Nanobody substitutions against a PadR family regulator

The surface in question was a stretch of beta strands, a connecting loop and the neighbouring helices on a PadR family transcriptional regulator from Eubacteriales. It offered a mixture of charged, aliphatic and aromatic side chains. The binder was a nanobody (VHH). All structures and binding effects below were predicted from modelled interfaces, and none was measured.

Target sequence: MELKLEQQFKKGALEMVLLSLIARQRSYGYELISRLQREGGGLFQETKEGTLYPILYRLEDEGLIESELASDSGRRVKKYYQITDLGLSALTERKSFWQSYKKVIDRLLEDAL

Starting nanobody: EVQLVESGGGLVQPGGSLRLSCAASGRTFDIDWMGWFRQAPGKGRELVASIRTSTGRAYYPDSVEGRFTISRDNAKRMVYLQMNSLRAEDTAVYYCAAIPELEGDELEIYWGQGTQVTVSS

The predicted pose of the binder on its target:
Amino acid sequence: MELKLEQQFKKGALEMVLLSLIARQRSYGYELISRLQREGGGLFQETKEGTLYPILYRLEDEGLIESELASDSGRRVKKYYQITDLGLSALTERKSFWQSYKKVIDRLLEDAL
Amino acid sequence: EVQLVESGGGLVQPGGSLRLSCAASGRTFDIDWMGWFRQAPGKGRELVASIRTSTGRAYYPDSVEGRFTISRDNAKRMVYLQMNSLRAEDTAVYYCAAIPELEGDELEIYWGQGTQVTVSS
């Protein structure tokens, strides 16, 4: 069971992480869950469909990702998500903000204990 | 219920062209994608074109990229597939498909009856 604070931190970061994963390779939702669990070092092991899909829907509504019906190598048809030009710009801005944010927070926490 | 009726299939020589049409009727207000699938003898159905109804954005697999074009006329509730530079391997029954808004990864597809396309000398 996760602490409420940990869930809040993960939720804020999860959107940026999903955008990054999609930018590296277009994916369908279940594949993103698998990639997140495989690459997340245990941090996102409890991420489920109920958490993931609302984020995907919001990112698409904001124009940062888009979906299409596609198949891999003429096989099963799935709803794939891919990043848009606006999404790439947003990802760049979010990564830059994260670095600045981390620096400031680390500096402020350094003095506290 | 969505009803789909295809037309425009036929016999054509290699290198020729055909335009398939699909008339949609009934409940169409929640359809997110329209598409064309084909089924060659002894094979499963494969997607050859899809179009997002809200944006008009199209997808094509490599096998038909540059040769096939999907388009839609929303006012007439029509979807078209322009097929150029046809090859013998394009011989199949072509099906129009309507795909409603998806929740998660599951697809629910409404099919037309199919129209035969034969590419032969």

Numbering runs sequentially along each chain, without an antibody numbering scheme. Substitutions were always in the nanobody, and a script chose them and applied them to the best design so far. The starting design could not be placed reliably on the target, so its residues had no known partners.

Design 1. The substitutions were Ser50 to Ile and Arg57 to Gln in CDR2, with Gly104 to Leu and Asp105 to Tyr in CDR3. This binder was a weaker predicted hit than the starting design. It traded charge for hydrophobic bulk but still had no dependable placement, so no contact could explain the decline.

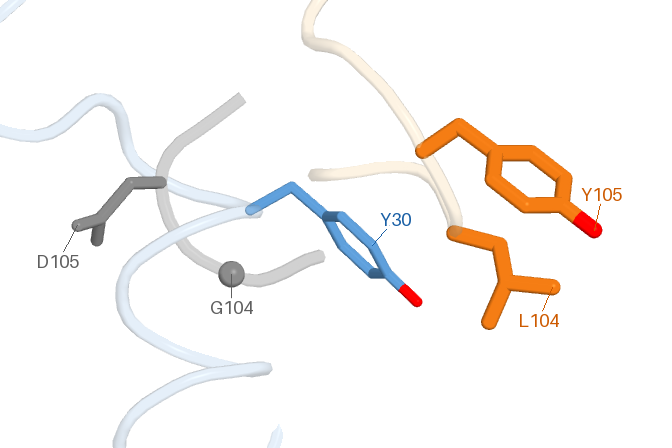
Overlay of Asp105 to Tyr and Gly104 to Leu near target Tyr30, with old side chains gray, new ones orange and target residues blue. Only one of the repeated predictions is pictured each time, with dashes for its possible hydrogen bonds; only those that persist from model to model count as bonds in the text.

Design 2. Here Arg57 to Tyr in CDR2 was examined along with Leu102 to Phe and Asp105 to Asn in CDR3. Predicted binding was diminished. The added aromatic rings did not settle the nanobody on the target, and the cause of the loss remained unclear.

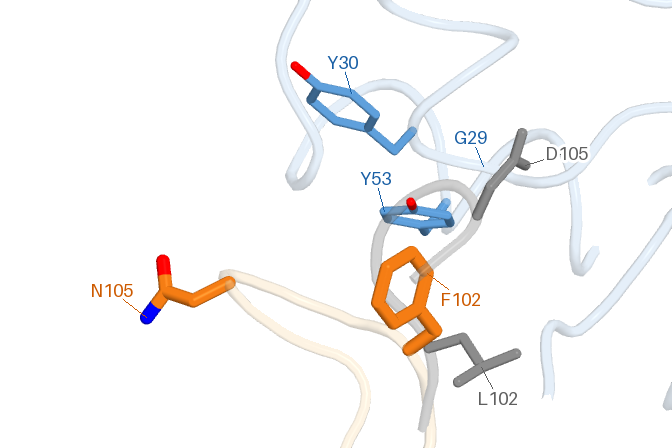
Overlay of Asp105 to Asn and Leu102 to Phe near target Gly29, Tyr30 and Tyr53.

Design 3. With Tyr59 to His in CDR2 and Asp105 to Ala in CDR3, computed binding went down. The orientation was again uncertain. Every design to this point had removed the carboxylate at binder position 105, but never on its own.

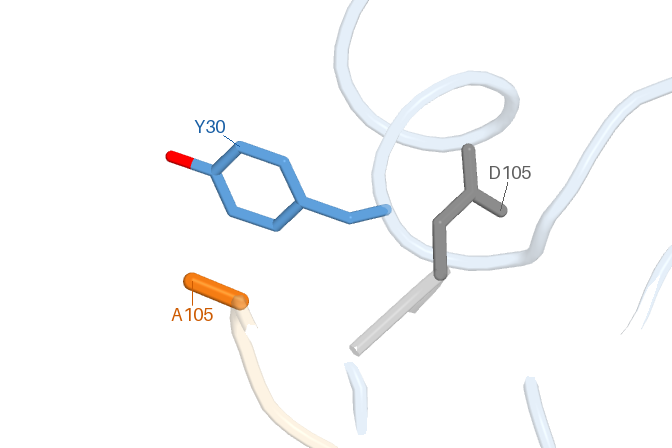
Overlay of Asp105 to Ala near target Tyr30.

Design 4. This variant carried Arg52 to Asn and Arg57 to Thr in CDR2, plus Leu107 to Phe in CDR3. The predicted verdict was destabilizing for binding. CDR2 had given up two positive charges, but there was no trustworthy interface in which to judge their role.

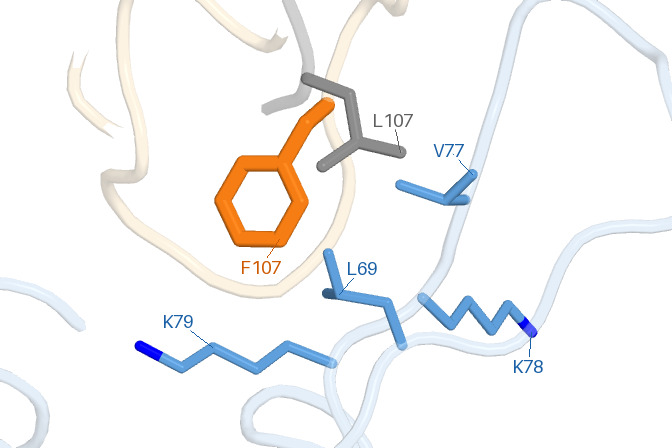
Leu107 to Phe beside target Leu69, Val77, Lys78 and Lys79.

Design 5. Ser50 to Ile in CDR2 and Gly104 to Met in CDR3 left the modelled hold on the target looser. Both put a larger, greasy side chain in place of a small residue, as in design 1, and again no clear binding mode emerged.

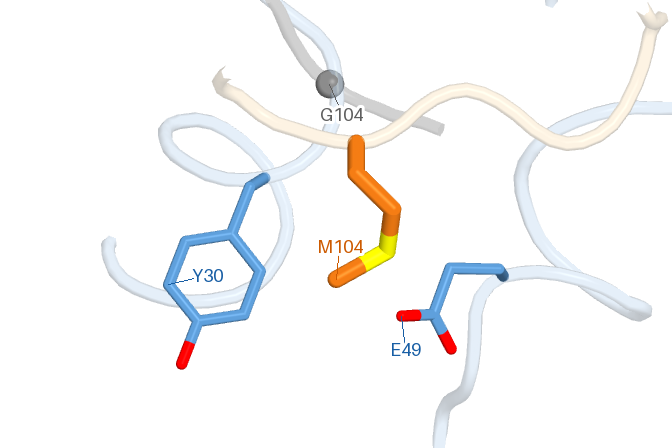
Overlay of Gly104 to Met near target Tyr30 and Glu49.

Design 6. The binder bearing only Trp33 to Asn, in CDR1, was predicted to engage the target less tightly than the starting design. Its placement stayed unresolved, though the result suggested that a small polar amide was a poor replacement for a large ring here.

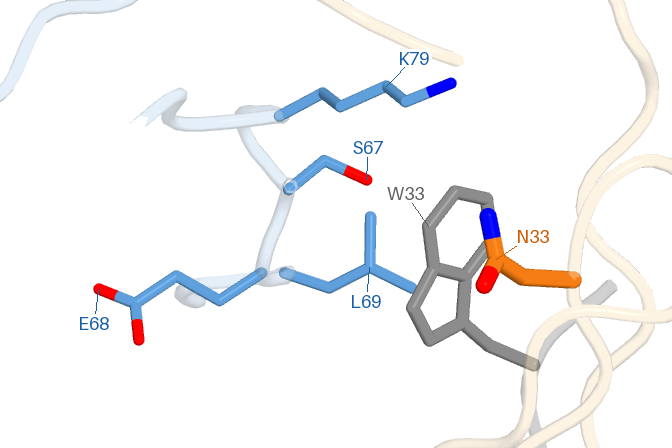
Trp33 to Asn beside target Ser67, Glu68, Leu69 and Lys79.

Design 7. This combined Trp33 to Phe in CDR1, Thr53 to Val in CDR2 and Ile109 to Tyr in CDR3. It was a far stronger predicted hit and became the best design so far, now with a well-defined position. Binder Phe33 lay against target Ser67, Glu68, Leu69 and Lys79, binder Tyr109 grazed target Val77, and binder Val53 made no lasting contact. A phenyl ring plausibly fitted this strand surface better than the bulkier indole, but the three substitutions shared the credit.

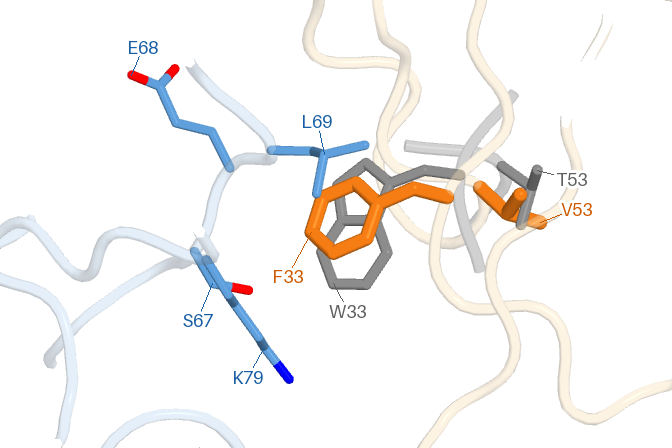
Trp33 to Phe and Thr53 to Val, with target Ser67, Glu68, Leu69 and Lys79.

Design 8. Here Arg52 to Ser was examined alone. The CDR2 arginine had formed a salt bridge with target Glu60 and a hydrogen bond with target Ser67. Predicted binding was enhanced, and the substitution was kept. The serine had no steady partner. Target Tyr57 gained a hydrogen bond to the backbone of binder Leu102 and lost one to that of binder Gly104. Binder Asp105 let go of target Gly29, and binder Arg57 lost some packing against target Glu66. These contacts did not explain the gain, though burying and immobilizing an arginine can cost more than its salt bridge returns.

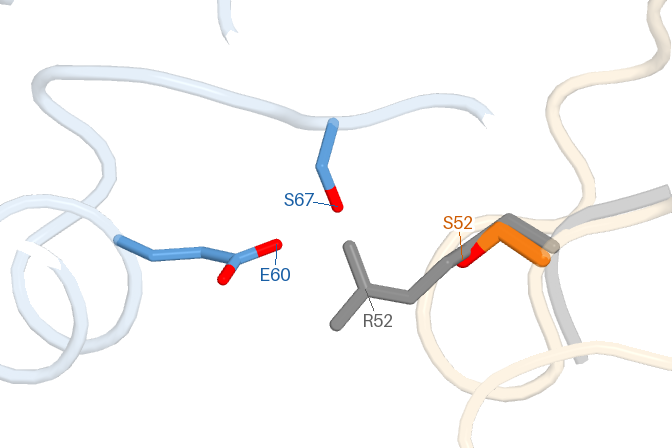
Arg52 to Ser, with target Glu60 and Ser67.

Design 9. The substitutions were Asp32 to Ala in CDR1, Arg57 to Thr and, in CDR3, Ile99 to Leu. The aspartate had paired with target Lys79, and the isoleucine had rested on target Leu69. The arginine had made salt bridges to target Glu66 and Glu68 and a hydrogen bond to target Gln82. Computed binding went down sharply, and the placement became unreliable. Threonine has neither the charge nor the reach to serve those glutamates, which made it a likely but unproven cause.

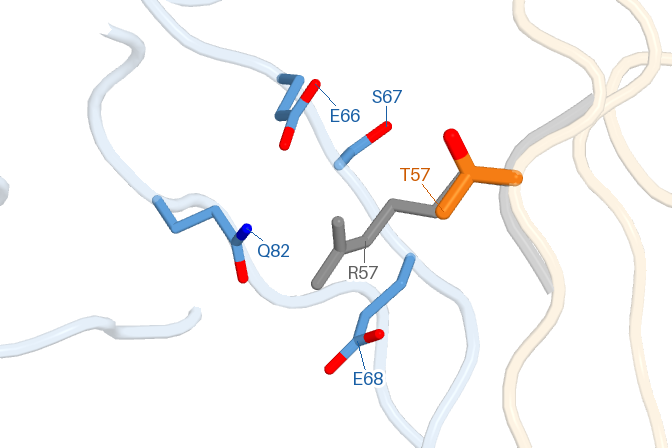
Overlay of Arg57 to Thr, with target Glu66, Ser67, Glu68 and Gln82.

Design 10. This variant had Arg57 to Lys, Ala58 to Phe and Tyr59 to Arg in CDR2, and Glu103 to Trp in CDR3. Beside the arginine's salt bridges, the alanine had brushed target Glu68, while the tyrosine had covered target Glu68, Leu69 and Ala70 and hydrogen bonded to the target Ser71 backbone. The glutamate had skimmed target Tyr53 and Tyr57. The set was predicted to be strongly destabilizing for binding, with no clear orientation left. Keeping a positive charge at binder position 57 was not enough here, although losing the tyrosine's flat ring or adding bulk could equally have been responsible.

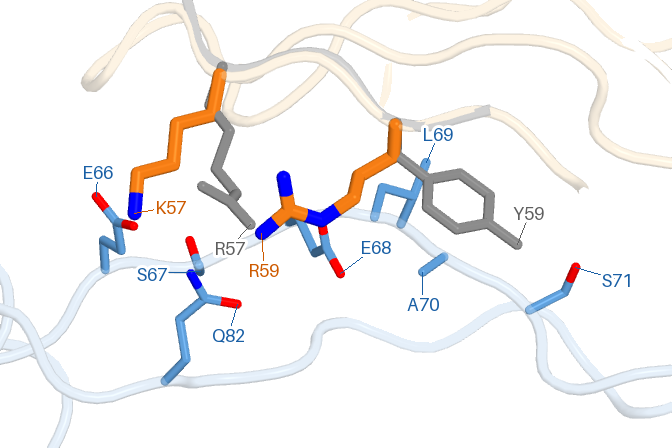
Overlay of Tyr59 to Arg and Arg57 to Lys along target Glu66 through Ser71, with target Gln82.

Design 11. Leu102 to Asp and Glu106 to Pro both fell in CDR3. The leucine's backbone had hydrogen bonded to target Tyr57, and the glutamate had just reached target Arg76. The modelled hold became looser. The aspartate kept the backbone bond, and the proline had no regular partner. Binder Glu103 gained contact with target Tyr57 and binder Leu47 with target Leu69, but binder Asp105 lost its hydrogen bond to target Tyr53 and binder Leu107 came off target Leu69. The rigid proline may have displaced its two neighbours.

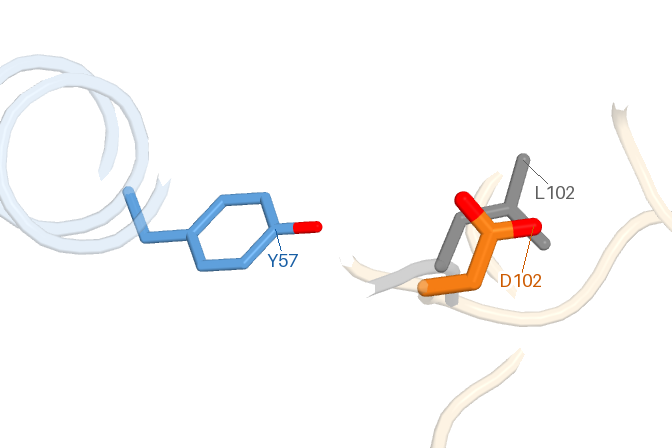
Leu102 to Asp beside target Tyr57.

Design 12. Ala58 to Thr altered a residue in only glancing contact with target Glu68. This binder was predicted to engage the target about as tightly as the best design so far, and was not kept. The threonine stayed just as peripheral, which probably explained the tolerance, while binder Arg57 settled against target Glu66.

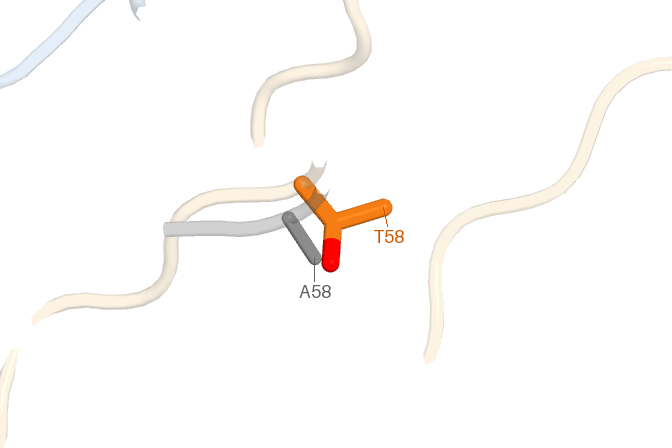
Ala58 to Thr, with no target residue close enough to draw.

Design 13. The substitutions were Phe33 to Leu, Ser50 to Tyr, Arg57 to Ser and Gly104 to Val. The phenylalanine and arginine had held the target's strands as described above. The serine had sat against target Leu69 and hydrogen bonded to its backbone, and the glycine had lightly touched target Tyr53. This was a far weaker predicted hit, without a credible placement. Lost ring packing, lost salt bridges and crowding at the two small residues were all plausible causes.

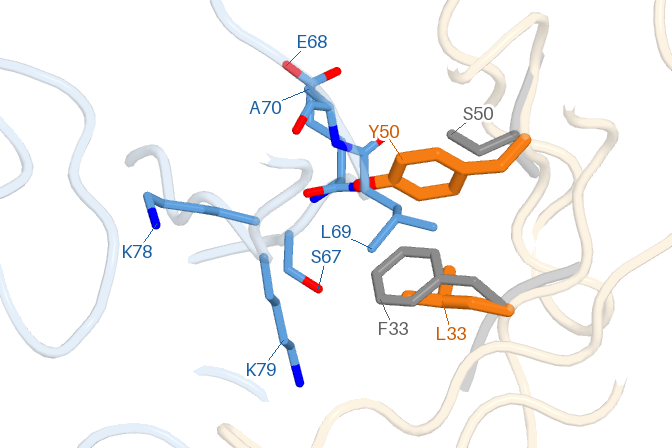
Overlay of Phe33 to Leu and Ser50 to Tyr, with target Ser67 through Ala70, Lys78 and Lys79.

Design 14. Here Phe33 to Tyr, on the patch around target Leu69, was examined with Glu101 to Val, at a CDR3 residue that had grazed target Tyr57. Predicted binding was diminished. The tyrosine kept the ring's contacts and added hydrogen bonds to target Ser67 and the target Glu68 backbone. The valine found no steady partner, and binder Leu107 lost contact with target Lys78. The new bonds may not have repaid the cost of stripping water from a hydroxyl, though the valine could also have contributed.

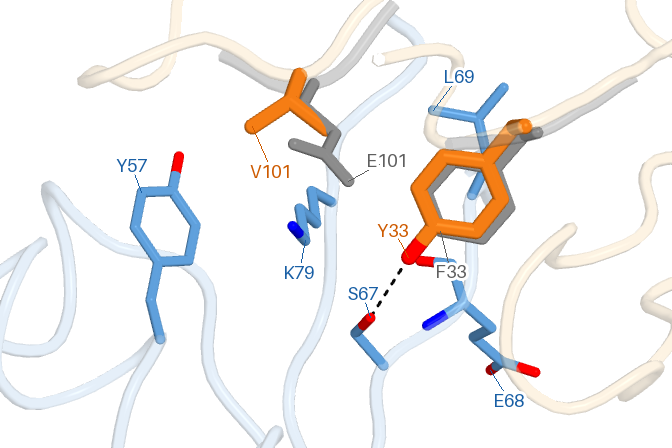
Phe33 to Tyr and Glu101 to Val, with target Tyr57, Ser67, Glu68, Leu69 and Lys79.

Design 15. Phe33 to Ile was the sole substitution, replacing the ring that lay on target Ser67, Glu68, Leu69 and Lys79. Computed binding fell steeply, and the nanobody lost its defined position. Hydrophobicity alone was evidently insufficient, probably because a short, branched side chain could not cover the patch as a flat ring did.

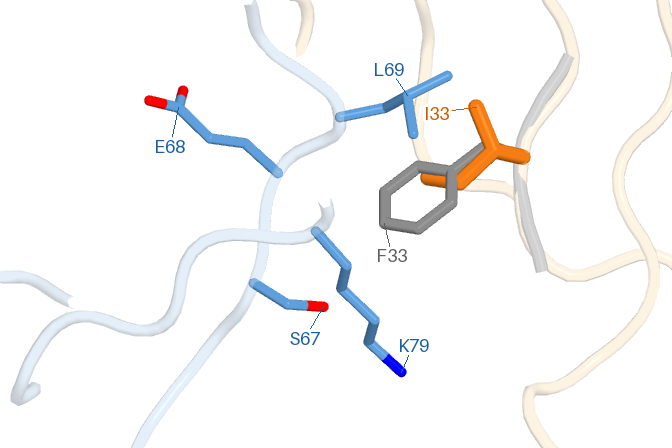
Overlay of Phe33 to Ile, with target Ser67, Glu68, Leu69 and Lys79.

Design 16. This variant joined Ala58 to Thr with Ile99 to Val, Glu101 to Val and Glu103 to Pro. The isoleucine had leaned on target Leu69, while the others had made only slight contact, the alanine with target Glu68 and the glutamates around target Tyr57. The predicted verdict was stabilizing for binding, and all four were carried forward. Binder Val101 now pressed against target Tyr57, and binder Asp105 touched target Gly29 and hydrogen bonded to its backbone. Binder Thr58, Val99 and Pro103 made only light contacts. A less charged, stiffer CDR3 may have suited the target's aromatic helix surface, but none of its substitutions was isolated.

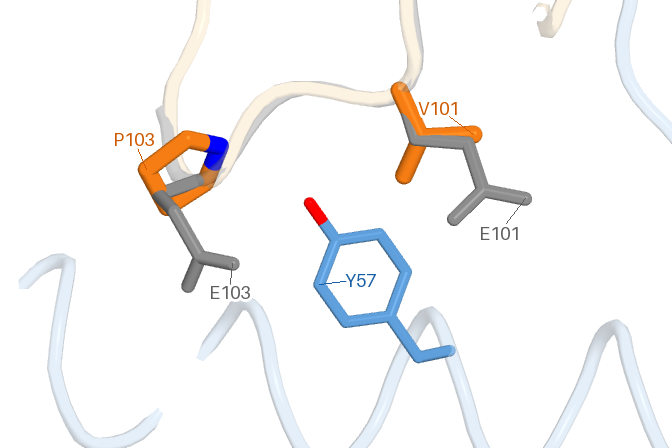
Glu103 to Pro and Glu101 to Val beside target Tyr57.

Design 17. The substitutions were Asp32 to Ile and Leu107 to Gln. The aspartate had paired with target Lys79 while sitting near the like charge of target Glu60, and the leucine had nestled among target Leu69, Val77 and Lys78. The modelled hold became far looser, and the orientation uncertain. A polar amide probably suited that greasy patch poorly, although a salt bridge had been removed too.

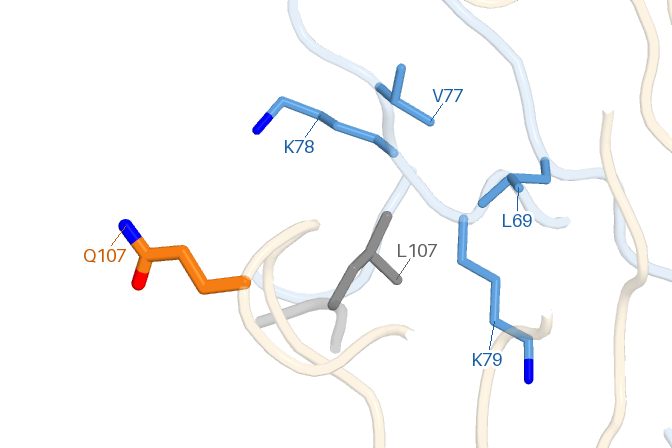
Overlay of Leu107 to Gln, with target Leu69, Val77, Lys78 and Lys79.

Design 18. Phe33 to Tyr, again on the patch around target Leu69, was paired with Tyr109 to Gln, whose old ring had only brushed target Val77. This binder was predicted to engage the target much less tightly than the best design so far. Binder Tyr33 hydrogen bonded to target Ser67 but no longer lay against it, and binder Gln109 had no consistent contact. The backbone bond to target Tyr57 moved from binder Leu102 to Gly104. These modest shifts did not account for so large a drop, so binder Tyr109 may have mattered indirectly, perhaps by supporting CDR3.

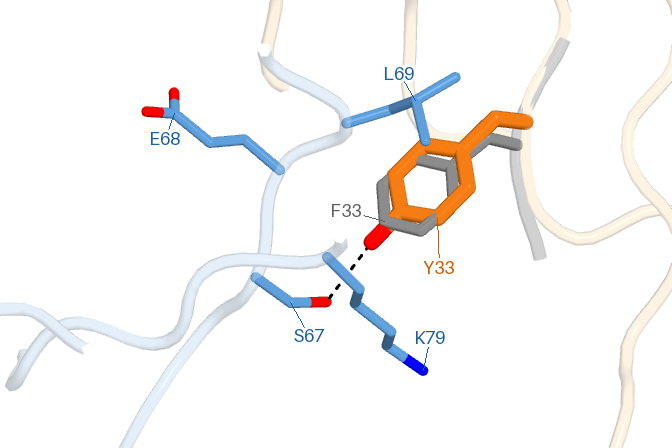
Phe33 to Tyr, with target Ser67, Glu68, Leu69 and Lys79.

Design 19. Phe29 to Asp in CDR1 and Pro100 to Glu in CDR3 replaced residues with no steady target contact. The binder was a stronger predicted hit, and both were kept. Neither new side chain had a steady partner either. Binder Val99 closed onto target Leu69, binder Val101 met target Lys79, and the binder Gly104 backbone hydrogen bonded to target Tyr53. Binder Asp32 lost both its repulsion with target Glu60 and its salt bridge to target Lys79, and binder Tyr59 lost a hydrogen bond to target Ser71 while keeping the one to its backbone. The benefit was probably indirect, through a change in loop shape.

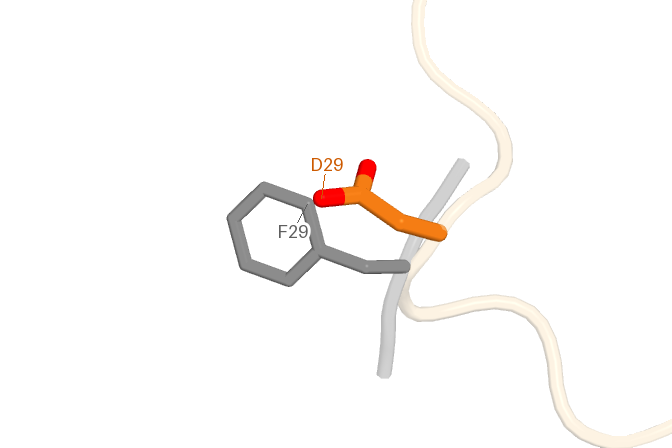
Phe29 to Asp, with no target residue close enough to draw.

Design 19 was the best overall, with a confidently modelled interface and far better predicted binding than the start. It carried the substitutions from designs 7, 8, 16 and 19.

Final nanobody: EVQLVESGGGLVQPGGSLRLSCAASGRTDDIDFMGWFRQAPGKGRELVASISVSTGRTYYPDSVEGRFTISRDNAKRMVYLQMNSLRAEDTAVYYCAAVEVLPGDELEYYWGQGTQVTVSS

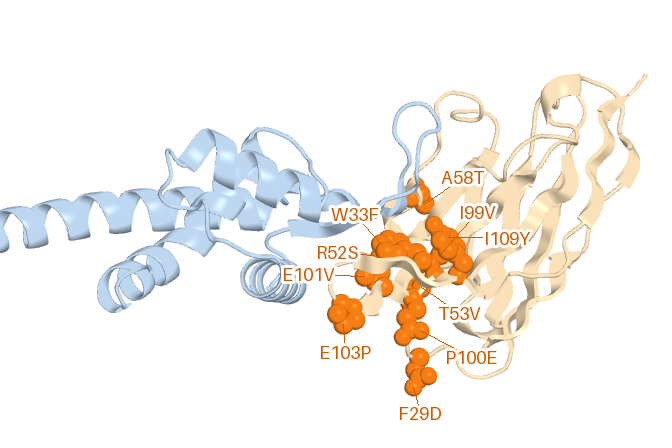
The whole final complex, with the target pale blue, the binder pale orange and side chains that differ from the start shown as orange spheres.

The predictions favored a binder centred on the strand around target Leu69. The clearest preference was for phenylalanine at binder position 33, spanning target Ser67 to Leu69 and Lys79. Binder Val99 and Leu107 supplied aliphatic packing on target Leu69, while binder Leu107 and framework Phe37 and Leu47 met target Val77. In CDR2, the favored designs kept a small Ser50 bonded to the target Leu69 backbone, an aromatic Tyr59 along the strand, and Arg57 facing target Glu66 and Glu68. In CDR3, the backbone of binder Gly104 bonded to target Tyr53 and Tyr57, and binder Asp105 paired with target Lys79 and hydrogen bonded to target Tyr57 and Tyr81. Apart from binder position 33, these preferences rested on modelled contacts and combined substitutions.

The predictions argued against isoleucine at binder position 33 and against restoring arginine at 52. More tentatively, they disfavored tyrosine or leucine at 33, replacing Arg57, bulk at 50 or 104, proline at 106 and glutamine at 107 or 109. Extra polar bonds were no guarantee of better predicted binding, since designs improved while giving up salt bridges and declined while gaining hydrogen bonds.